Biochemist: The target is the BrnT family toxin from Phyllobacterium, and the binder is a nanobody. Nothing here rests on a binding experiment: the structures and the effects of every change are computed predictions.
Target sequence: MSKFEWDEEKAKRNLRKHGVAFEILDQFEFDTAIEWIDDRYDYGEERIIATAFAGNKLYRLVYTMRGFAPRAISLREANRKEVDEYVRAKKQNMD
Starting nanobody, our first baseline: QVQLVESGGGLVQPGRSLRLSCAASGYTNIFPFMAWYRQAPGKQRELVASINNFGKSNYADSVKGRFTISRDNGKNTVYLQMNSLKPEDTAVYYCNVPFRSYWGQGTQVTVSS

Computed backbone of the complex, before any changes:
Amino acid sequence: MSKFEWDEEKAKRNLRKHGVAFEILDQFEFDTAIEWIDDRYDYGEERIIATAFAGNKLYRLVYTMRGFAPRAISLREANRKEVDEYVRAKKQNMD
Amino acid sequence: QVQLVESGGGLVQPGRSLRLSCAASGYTNIFPFMAWYRQAPGKQRELVASINNFGKSNYADSVKGRFTISRDNGKNTVYLQMNSLKPEDTAVYYCNVPFRSYWGQGTQVTVSS
Repeated sequence: MSKFEWDEEKAKRNLRKHGVAFEILDQFEFDTAIEWIDDRYDYGEERIIATAFAGNKLYRLVYTMRGFAPRAISLREANRKEVDEYVRAKKQNMD
Repeated sequence: QVQLVESGGGLVQPGRSLRLSCAASGYTNIFPFMAWYRQAPGKQRELVASINNFGKSNYADSVKGRFTISRDNGKNTVYLQMNSLKPEDTAVYYCNVPFRSYWGQGTQVTVSS
């Protein structure tokens, strides 16, 4: 069982829209992830943006925390800008 | 390498208070969440409290009303104020970031008369 929770209808929509099954989150490398809070909207639950590898590809995950349990909202392959941001953030952590 | 270092543990009598501290190094961004965990001898590590970057906190039922998690604004430093300590709070306390494996040595808290 994945450590993430999700709505199965959202998972189906995400797969149709992005071609990515939420089950790949079992491979998501949180230890090397770079995270941000999505602070564009703050009228309810917080959303966290995480960029990390799952397998050999870099993904962008949006999730929220419900109590102590994470809940996936969307997942897609990182675009070029997000890959560049990931690389810059990793370099800053080394310095 | 991200490193999390816990401090502030000790031996105290029931009913007393302790304040734990945790500082992260090796990560320049601000973690969206940070958390305290504890592990008593012979038991599984359990989540005690978490706090997000805006100060919203969550607590395990066993510590609610007695423990307060807080963090420094704009830093990856987190605290746990533990009031009204009981013998069952005896454990090694760890800080971490959810889903990360940055486990350090922890800090021992022992509550005994």
Trial 1 combines F33T, N58D and Y102H, counting residues sequentially along the chain. In the baseline, F33 in CDR1 lies against the target's I48 and M65, N58 in CDR2 against G67 and F68, and Y102 in CDR3 against D31. How does the trio do?

Structural biologist: It is disfavored by the calculation, so the baseline stays. The model can't place the three new side chains with confidence, so their contacts can't be read. One plausible factor is that T33 is too small and polar to replace an aromatic ring beside I48 and M65, but the trial doesn't separate the three changes.

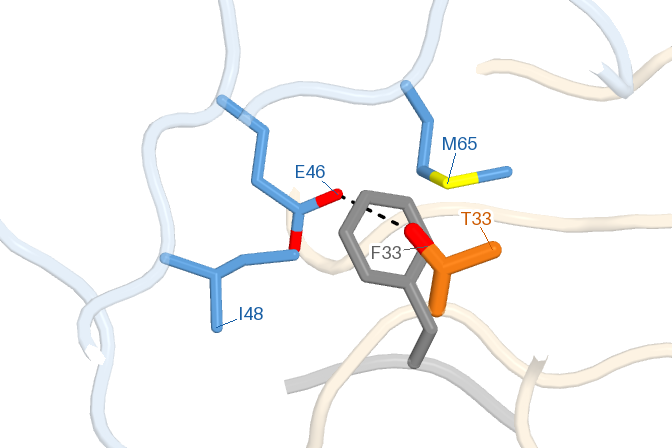
Close-up of F33T near the target's E46, I48 and M65, with the old side chain in gray, the new one in orange and the target's residues in blue. Dashes in these pictures mark polar contacts in a single prediction; only those that persist from model to model count as bonds in the text.

Biochemist: Trial 2 makes four changes: G26Y, P32V, S50G and F54L. G26 in CDR1 only grazes the target's N93. P32, also in CDR1, rests on E35, I37 and I48. In CDR2, S50 sits against F68, and F54 against I37 and E46.

Structural biologist: The predicted effect is negative, and none of the four is kept. Again the new residues have no reliable placement. S50G removes a side chain that met F68, which may cost some contact, but any of the four could be responsible.

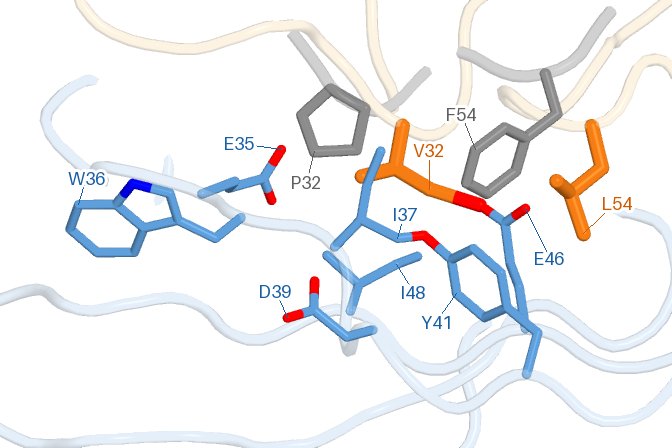
Close-up of P32V and F54L, with the target's E35, W36, I37, D39, Y41, E46 and I48.

Biochemist: Trial 3 is Y27W, F99W and R100T. Y27 in CDR1 hydrogen-bonds to the backbone of the target's E35. F99 in CDR3 is packed among K3, F30, M65 and P70. Its neighbor R100 has a salt bridge with E35, a hydrogen bond to the backbone of F30, and packing on F30 and D31.

Structural biologist: The calculation disfavors this set strongly, and the baseline is unchanged. No trustworthy contacts emerge for the new residues. Threonine has no positive charge, so it can't form R100's salt bridge with E35. That probably contributes, though the two tryptophans may matter too.

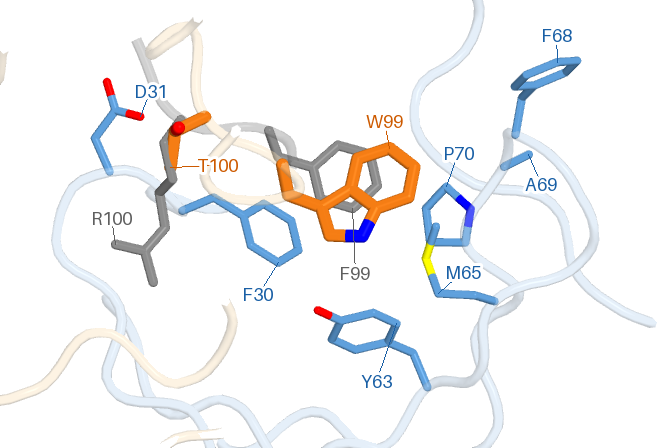
Close-up of F99W and R100T, with the target's F30, D31, Y63, M65, F68, A69 and P70.

Biochemist: Trial 4 brings P32V and N58D back in new company, with N29L and N52T. N29 in CDR1 lightly brushes the target's I34, E35 and W36. N52 in CDR2 packs on E46 and hydrogen-bonds to it. P32 and N58 have the contacts already described.

Structural biologist: This combination is also disfavored, and nothing carries forward. The modelled positions of the new side chains are too uncertain to interpret. N29L puts a greasy side chain in place of a polar one near E35, a possible penalty, but the trial can't single it out.

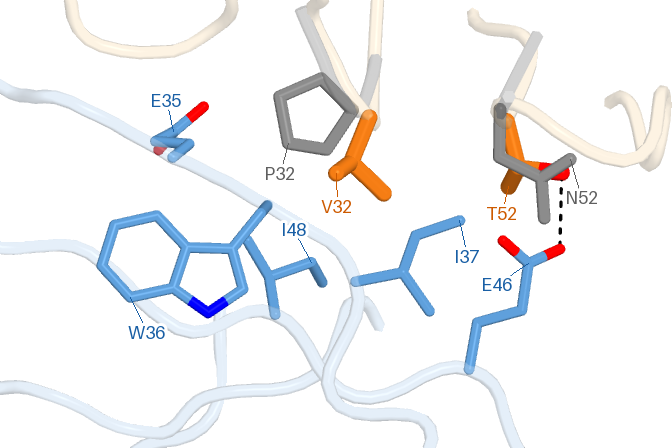
Close-up of P32V and N52T, with the target's E35, W36, I37, E46 and I48.

Biochemist: In trial 5 the changes are I30L, P32S, S50H and R100T. I30 in CDR1 has only slight contact with the target's E35. P32 still covers E35, I37 and I48, S50 still meets F68, and R100 still pairs with E35.

Structural biologist: The predicted effect is strongly negative, so the baseline holds. The interface around the four replacements isn't resolved with any confidence. R100T again removes the positive charge opposite E35, a likely part of the loss, but three other changes came with it.

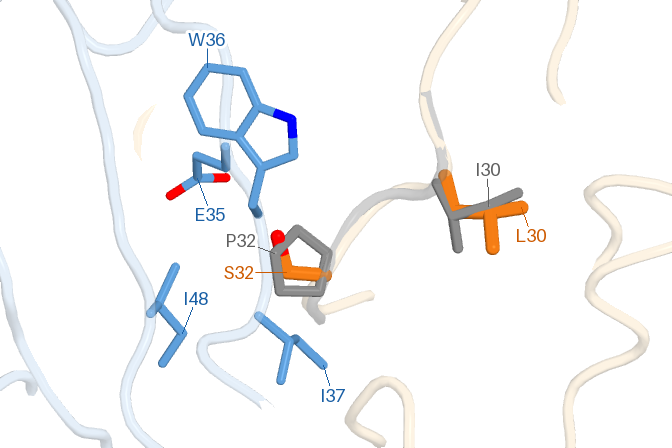
Close-up of P32S and I30L, with the variant laid onto the earlier design's pose, near the target's E35, W36, I37 and I48.

Biochemist: Trial 6 tests I30Q, N58Q and F99Y. The old residues are the lightly touching I30, N58 against the target's G67 and F68, and F99 among K3, F30, M65 and P70.

Structural biologist: It is disfavored, and the old residues remain. The model is unsure where the new ones settle. Tyrosine would bring a polar hydroxyl into F99's mostly greasy surroundings, which may be unwelcome, but I30Q and N58Q could equally be at fault.

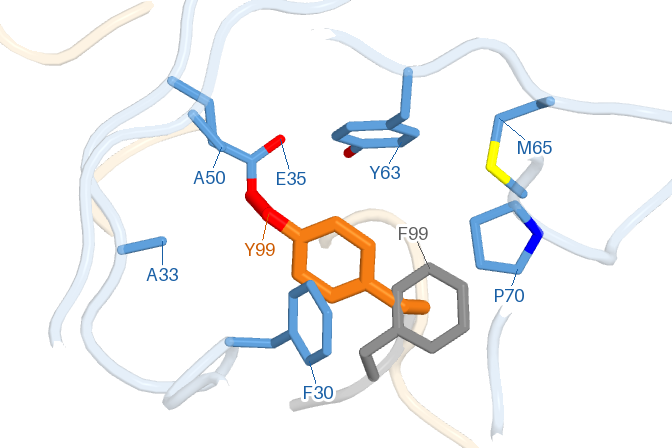
Close-up of F99Y, with the target's F30, A33, E35, A50, Y63, M65 and P70.

Biochemist: P32V and N58D return in trial 7, this time with P98M. P32 packs on the target's E35, I37 and I48, and N58 on G67 and F68. P98 in CDR3 has no steady contact.

Structural biologist: This trio is favored by the calculation, so V32, D58 and M98 all join the baseline. V32 keeps the old contacts and adds W36, D58 stays on F68, and M98 now reaches M65. Some contacts disappear: Y27's hydrogen bond to the backbone of E35, N52's packing on E46 and N53's packing on I37. Extra greasy contact from V32 and M98 may outweigh those losses, but the credit belongs to the set.

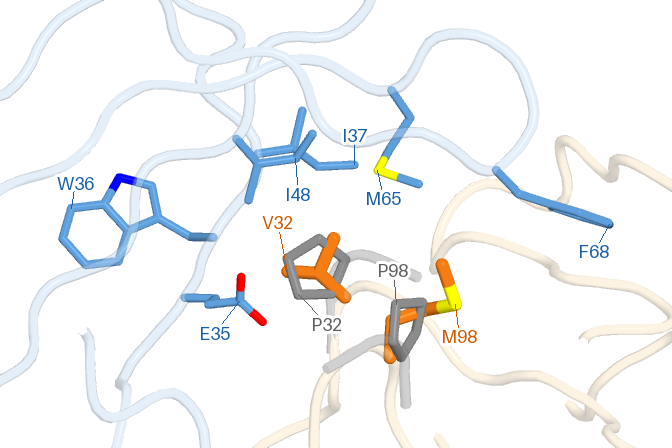
Close-up of P32V and P98M, with the target's E35, W36, I37, I48, M65 and F68.

Biochemist: Trial 8 changes that new baseline with F33W, N52W and D58V. F33 packs on the target's I48 and M65, N52 packs on I37 and hydrogen-bonds to E46, and D58 packs on F68.

Structural biologist: The calculation puts it far below the baseline, which keeps F33, N52 and D58. W33 touches M65 but no longer I48. W52 packs on E46, I48 and M65 without the hydrogen bond, while V58 meets G67 and F68. Two bulky tryptophans may crowd this patch, and E46 loses a polar partner, but the shares can't be divided.

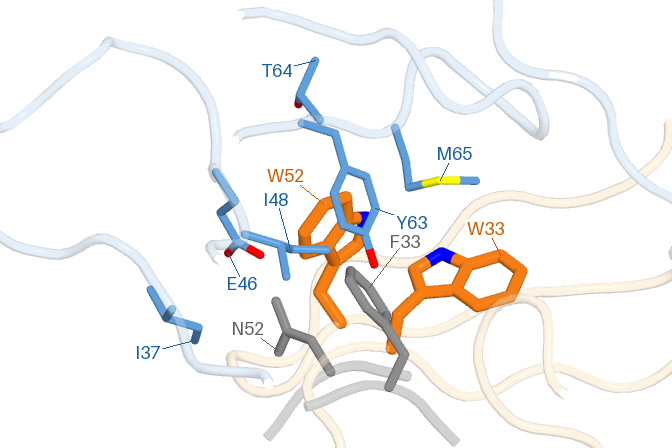
Close-up of N52W and F33W, with the target's I37, E46, I48, Y63, T64 and M65.

Biochemist: Trial 9 is a single change, F33Y. The phenylalanine packs on the target's I48 and M65. What does one added hydroxyl do?

Structural biologist: The predicted effect is positive, and Y33 enters the baseline. The ring still packs on I48 and M65, and the side chain now packs on E46 and hydrogen-bonds to it. Because the change is alone, the gain is its own. Tyrosine probably suits the spot by offering both an aromatic face and a polar group.

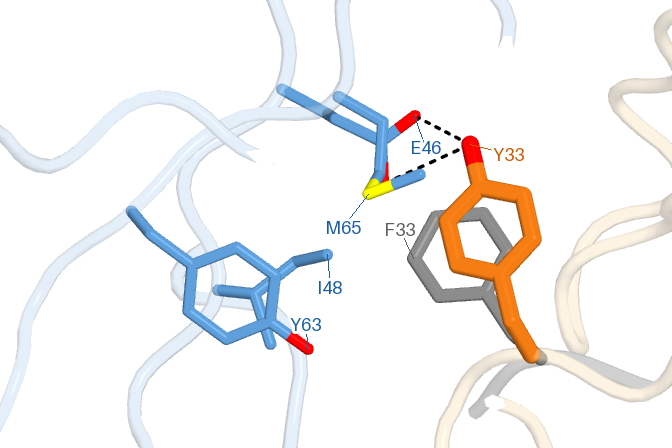
Close-up of F33Y, with the target's E46, I48, Y63 and M65.

Biochemist: Trial 10 is also a single change, R100L. In this baseline R100 hydrogen-bonds to the backbone of the target's F30 and A33, and packs on F30 and D31.

Structural biologist: The predicted effect is strongly negative, and R100 stays. L100 has no dependable placement. Leucine is neutral and can't hydrogen-bond through its side chain, so it can't replace what arginine does beside those backbone groups and the acidic D31.

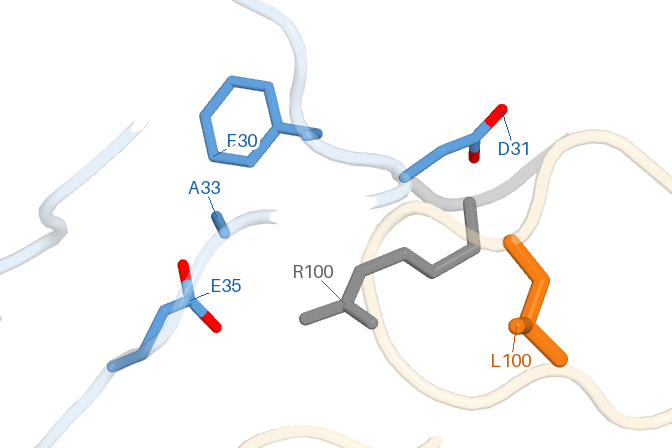
Close-up of R100L, with the variant laid onto the earlier design's pose, near the target's F30, D31, A33 and E35.

Biochemist: Trial 11 gathers three CDR2 changes: S50I, K56G and D58G. S50 packs on the target's F68, K56 forms a salt bridge with E46, and D58 packs on G67.

Structural biologist: It is strongly disfavored, with no change to the baseline. I50 still packs on F68, but G56 has no steady contact and G58 hardly reaches F68. A60 gains packing on F68, while Y33 loses its packing on E46 and M98 its packing on M65. Losing K56's positive charge beside acidic E46 is a likely cost, though not one the trial isolates.

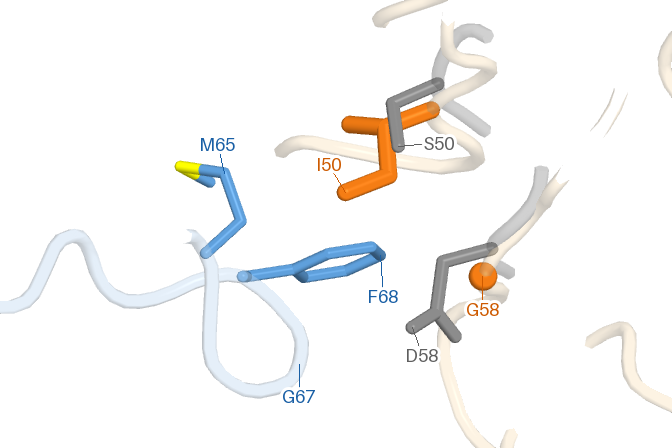
Close-up of S50I and D58G, with the target's M65, G67 and F68.

Biochemist: Trial 12 is N29G alone, in CDR1. N29 has no steady contact in the current baseline, so does its identity matter?

Structural biologist: Apparently so: the change is disfavored, and N29 stays. Yet the contacts don't explain it. G29 brushes the target's I34, T28 gains packing on I34 and A89, and I30 gains packing on W36. Glycine's flexibility may unsettle the loop, but that is only an inference.

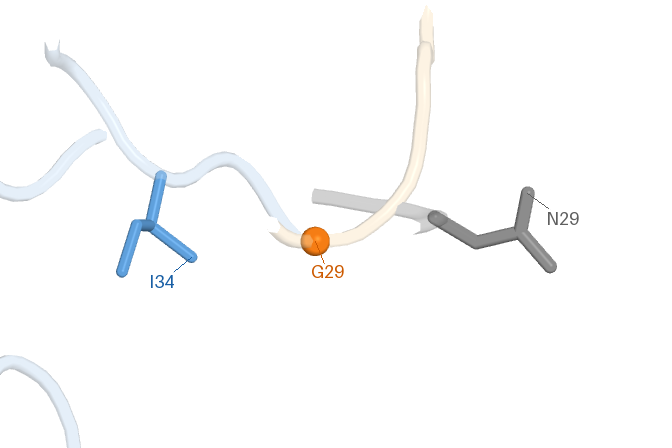
Close-up of N29G, with the old binder laid onto the new pose, near the target's I34.

Biochemist: Trial 13 combines I30S, F31Y, N52S and F54R. I30 and F31 in CDR1 both graze the target's E35. In CDR2, N52 lightly touches I37 and E46, and F54 packs on I37.

Structural biologist: The calculation favors it, and all four changes enter the baseline. S30 packs on I34, hydrogen-bonds to N93 and makes a backbone-to-backbone hydrogen bond with E35. S52 hydrogen-bonds to E46, R54 still packs on I37, and Y31 still only grazes E35. K56 trades its salt bridge with E46 for packing there and a hydrogen bond to the backbone of M65. Y33 loses its packing on E46, and R100 its packing on F30. The new polar contacts of the two serines probably help, but the gain belongs to the group.

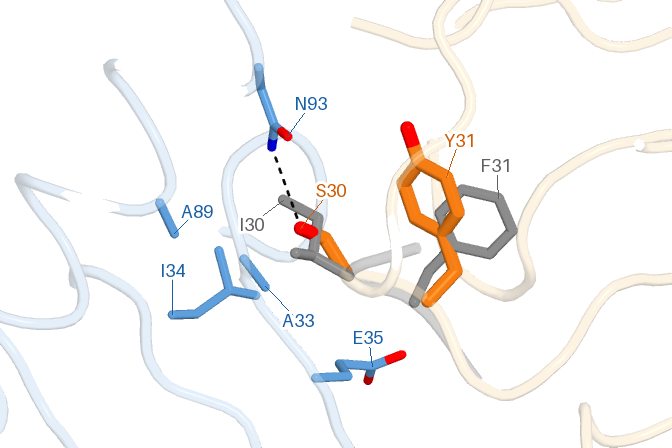
Close-up of I30S and F31Y, with the target's A33, I34, E35, A89 and N93.

Biochemist: Trial 14 is F99V alone. F99 is now packed among the target's F30, Y63, M65 and P70. Can a smaller greasy residue serve?

Structural biologist: Not according to the model: the predicted effect is strongly negative, and F99 stays. V99 isn't confidently placed. Valine is greasy but smaller and has no ring, so it probably can't fill the same space.

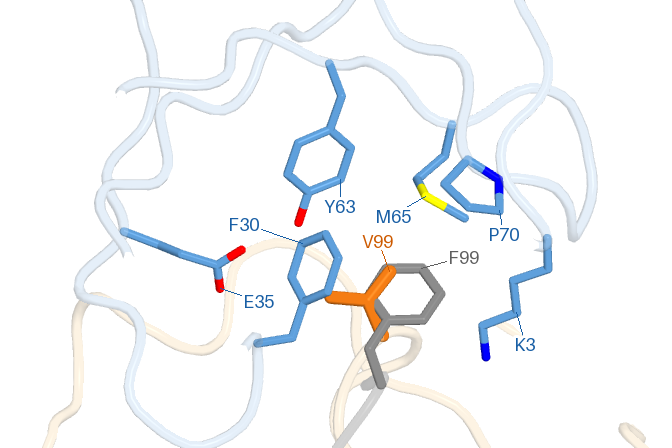
Close-up of F99V, with the target's K3, F30, E35, Y63, M65 and P70.

Biochemist: Trial 15 is R54T, D58N, S101L and Y102G. R54 packs on the target's I37, and D58 on G67 and F68. In CDR3, S101 hydrogen-bonds to D31 through both its backbone and its side chain, and Y102 packs on D31.

Structural biologist: This set falls far below the baseline, which is kept. T54 gains a hydrogen bond to E46, and N58 keeps its old contacts. However, L101 only packs on D31, G102 has no steady contact, and K56 loses its hydrogen bond to the backbone of M65. Weaker polar contact with D31 is a reasonable suspect, but the changes can't be separated.

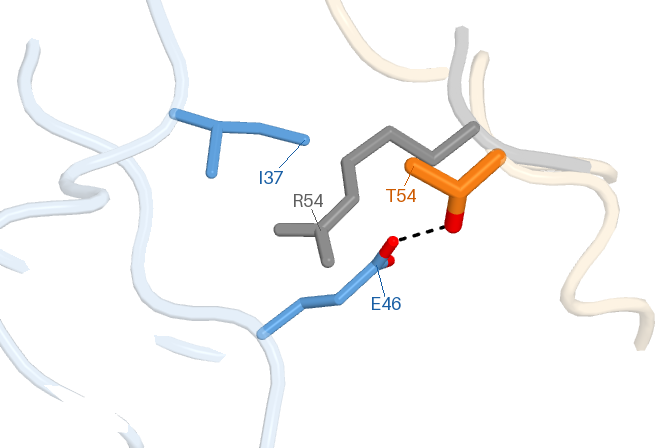
Close-up of R54T, with the target's I37 and E46.

Biochemist: Trial 16 is S57A alone, in CDR2, where S57 has no steady contact with the target.

Structural biologist: The calculation sees essentially no difference, so S57 remains. A57 has no steady contact either, which fits a side chain that plays little part in the interface.

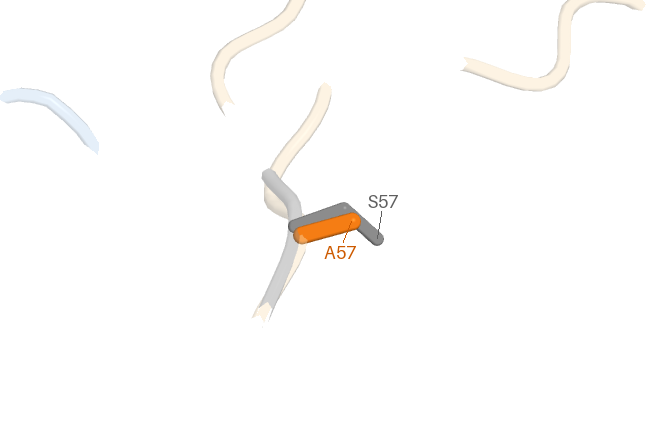
Close-up of S57A, where no target residue is close enough to be drawn.

Biochemist: Which design is best overall?

Structural biologist: The one from trial 13, with a large predicted improvement over the start. It carries I30S, F31Y, P32V, F33Y, N52S, F54R, N58D and P98M.
Best design: QVQLVESGGGLVQPGRSLRLSCAASGYTNSYVYMAWYRQAPGKQRELVASISNRGKSDYADSVKGRFTISRDNGKNTVYLQMNSLKPEDTAVYYCNVMFRSYWGQGTQVTVSS

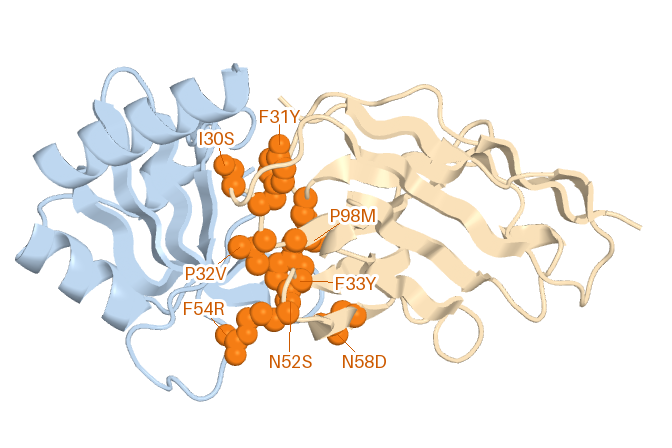
The whole final complex, with the target in pale blue, the binder in pale orange and the side chains that differ from the start as orange spheres.

Biochemist: So what does this target want from a binder?

Structural biologist: The predictions favor a large aromatic anchor at 99, set among the target's F30, Y63, M65 and P70. Phenylalanine is the best seen. Valine alone fails badly, while tryptophan and tyrosine failed only in mixed sets. Position 100 wants arginine: leucine alone is strongly disfavored, and threonine appears only in sets that did very poorly.

Biochemist: And the CDR1 side?

Structural biologist: Tyrosine at 33 has the clearest support, meeting I48 and M65 with its ring and E46 with a hydrogen bond. Threonine and tryptophan there sit in losing sets. V32 suits the greasy patch around I37 and I48 in the best design, but it also appears in two losing sets, so its company matters. S30 looks useful in its group, and N29 is better left alone than turned to glycine.

Biochemist: What about CDR2 and the end of CDR3?

Structural biologist: Near E46, small polar S52 and positively charged K56 look suitable, and near D31, S101 and Y102 do. Removing them was tested only in groups, so that advice is tentative. So is keeping S50 and D58 by F68, since D58 appears in both winning and losing sets. The things to avoid are shrinking F99, taking the charge from R100 and, more cautiously, giving up polar partners for E46 and D31.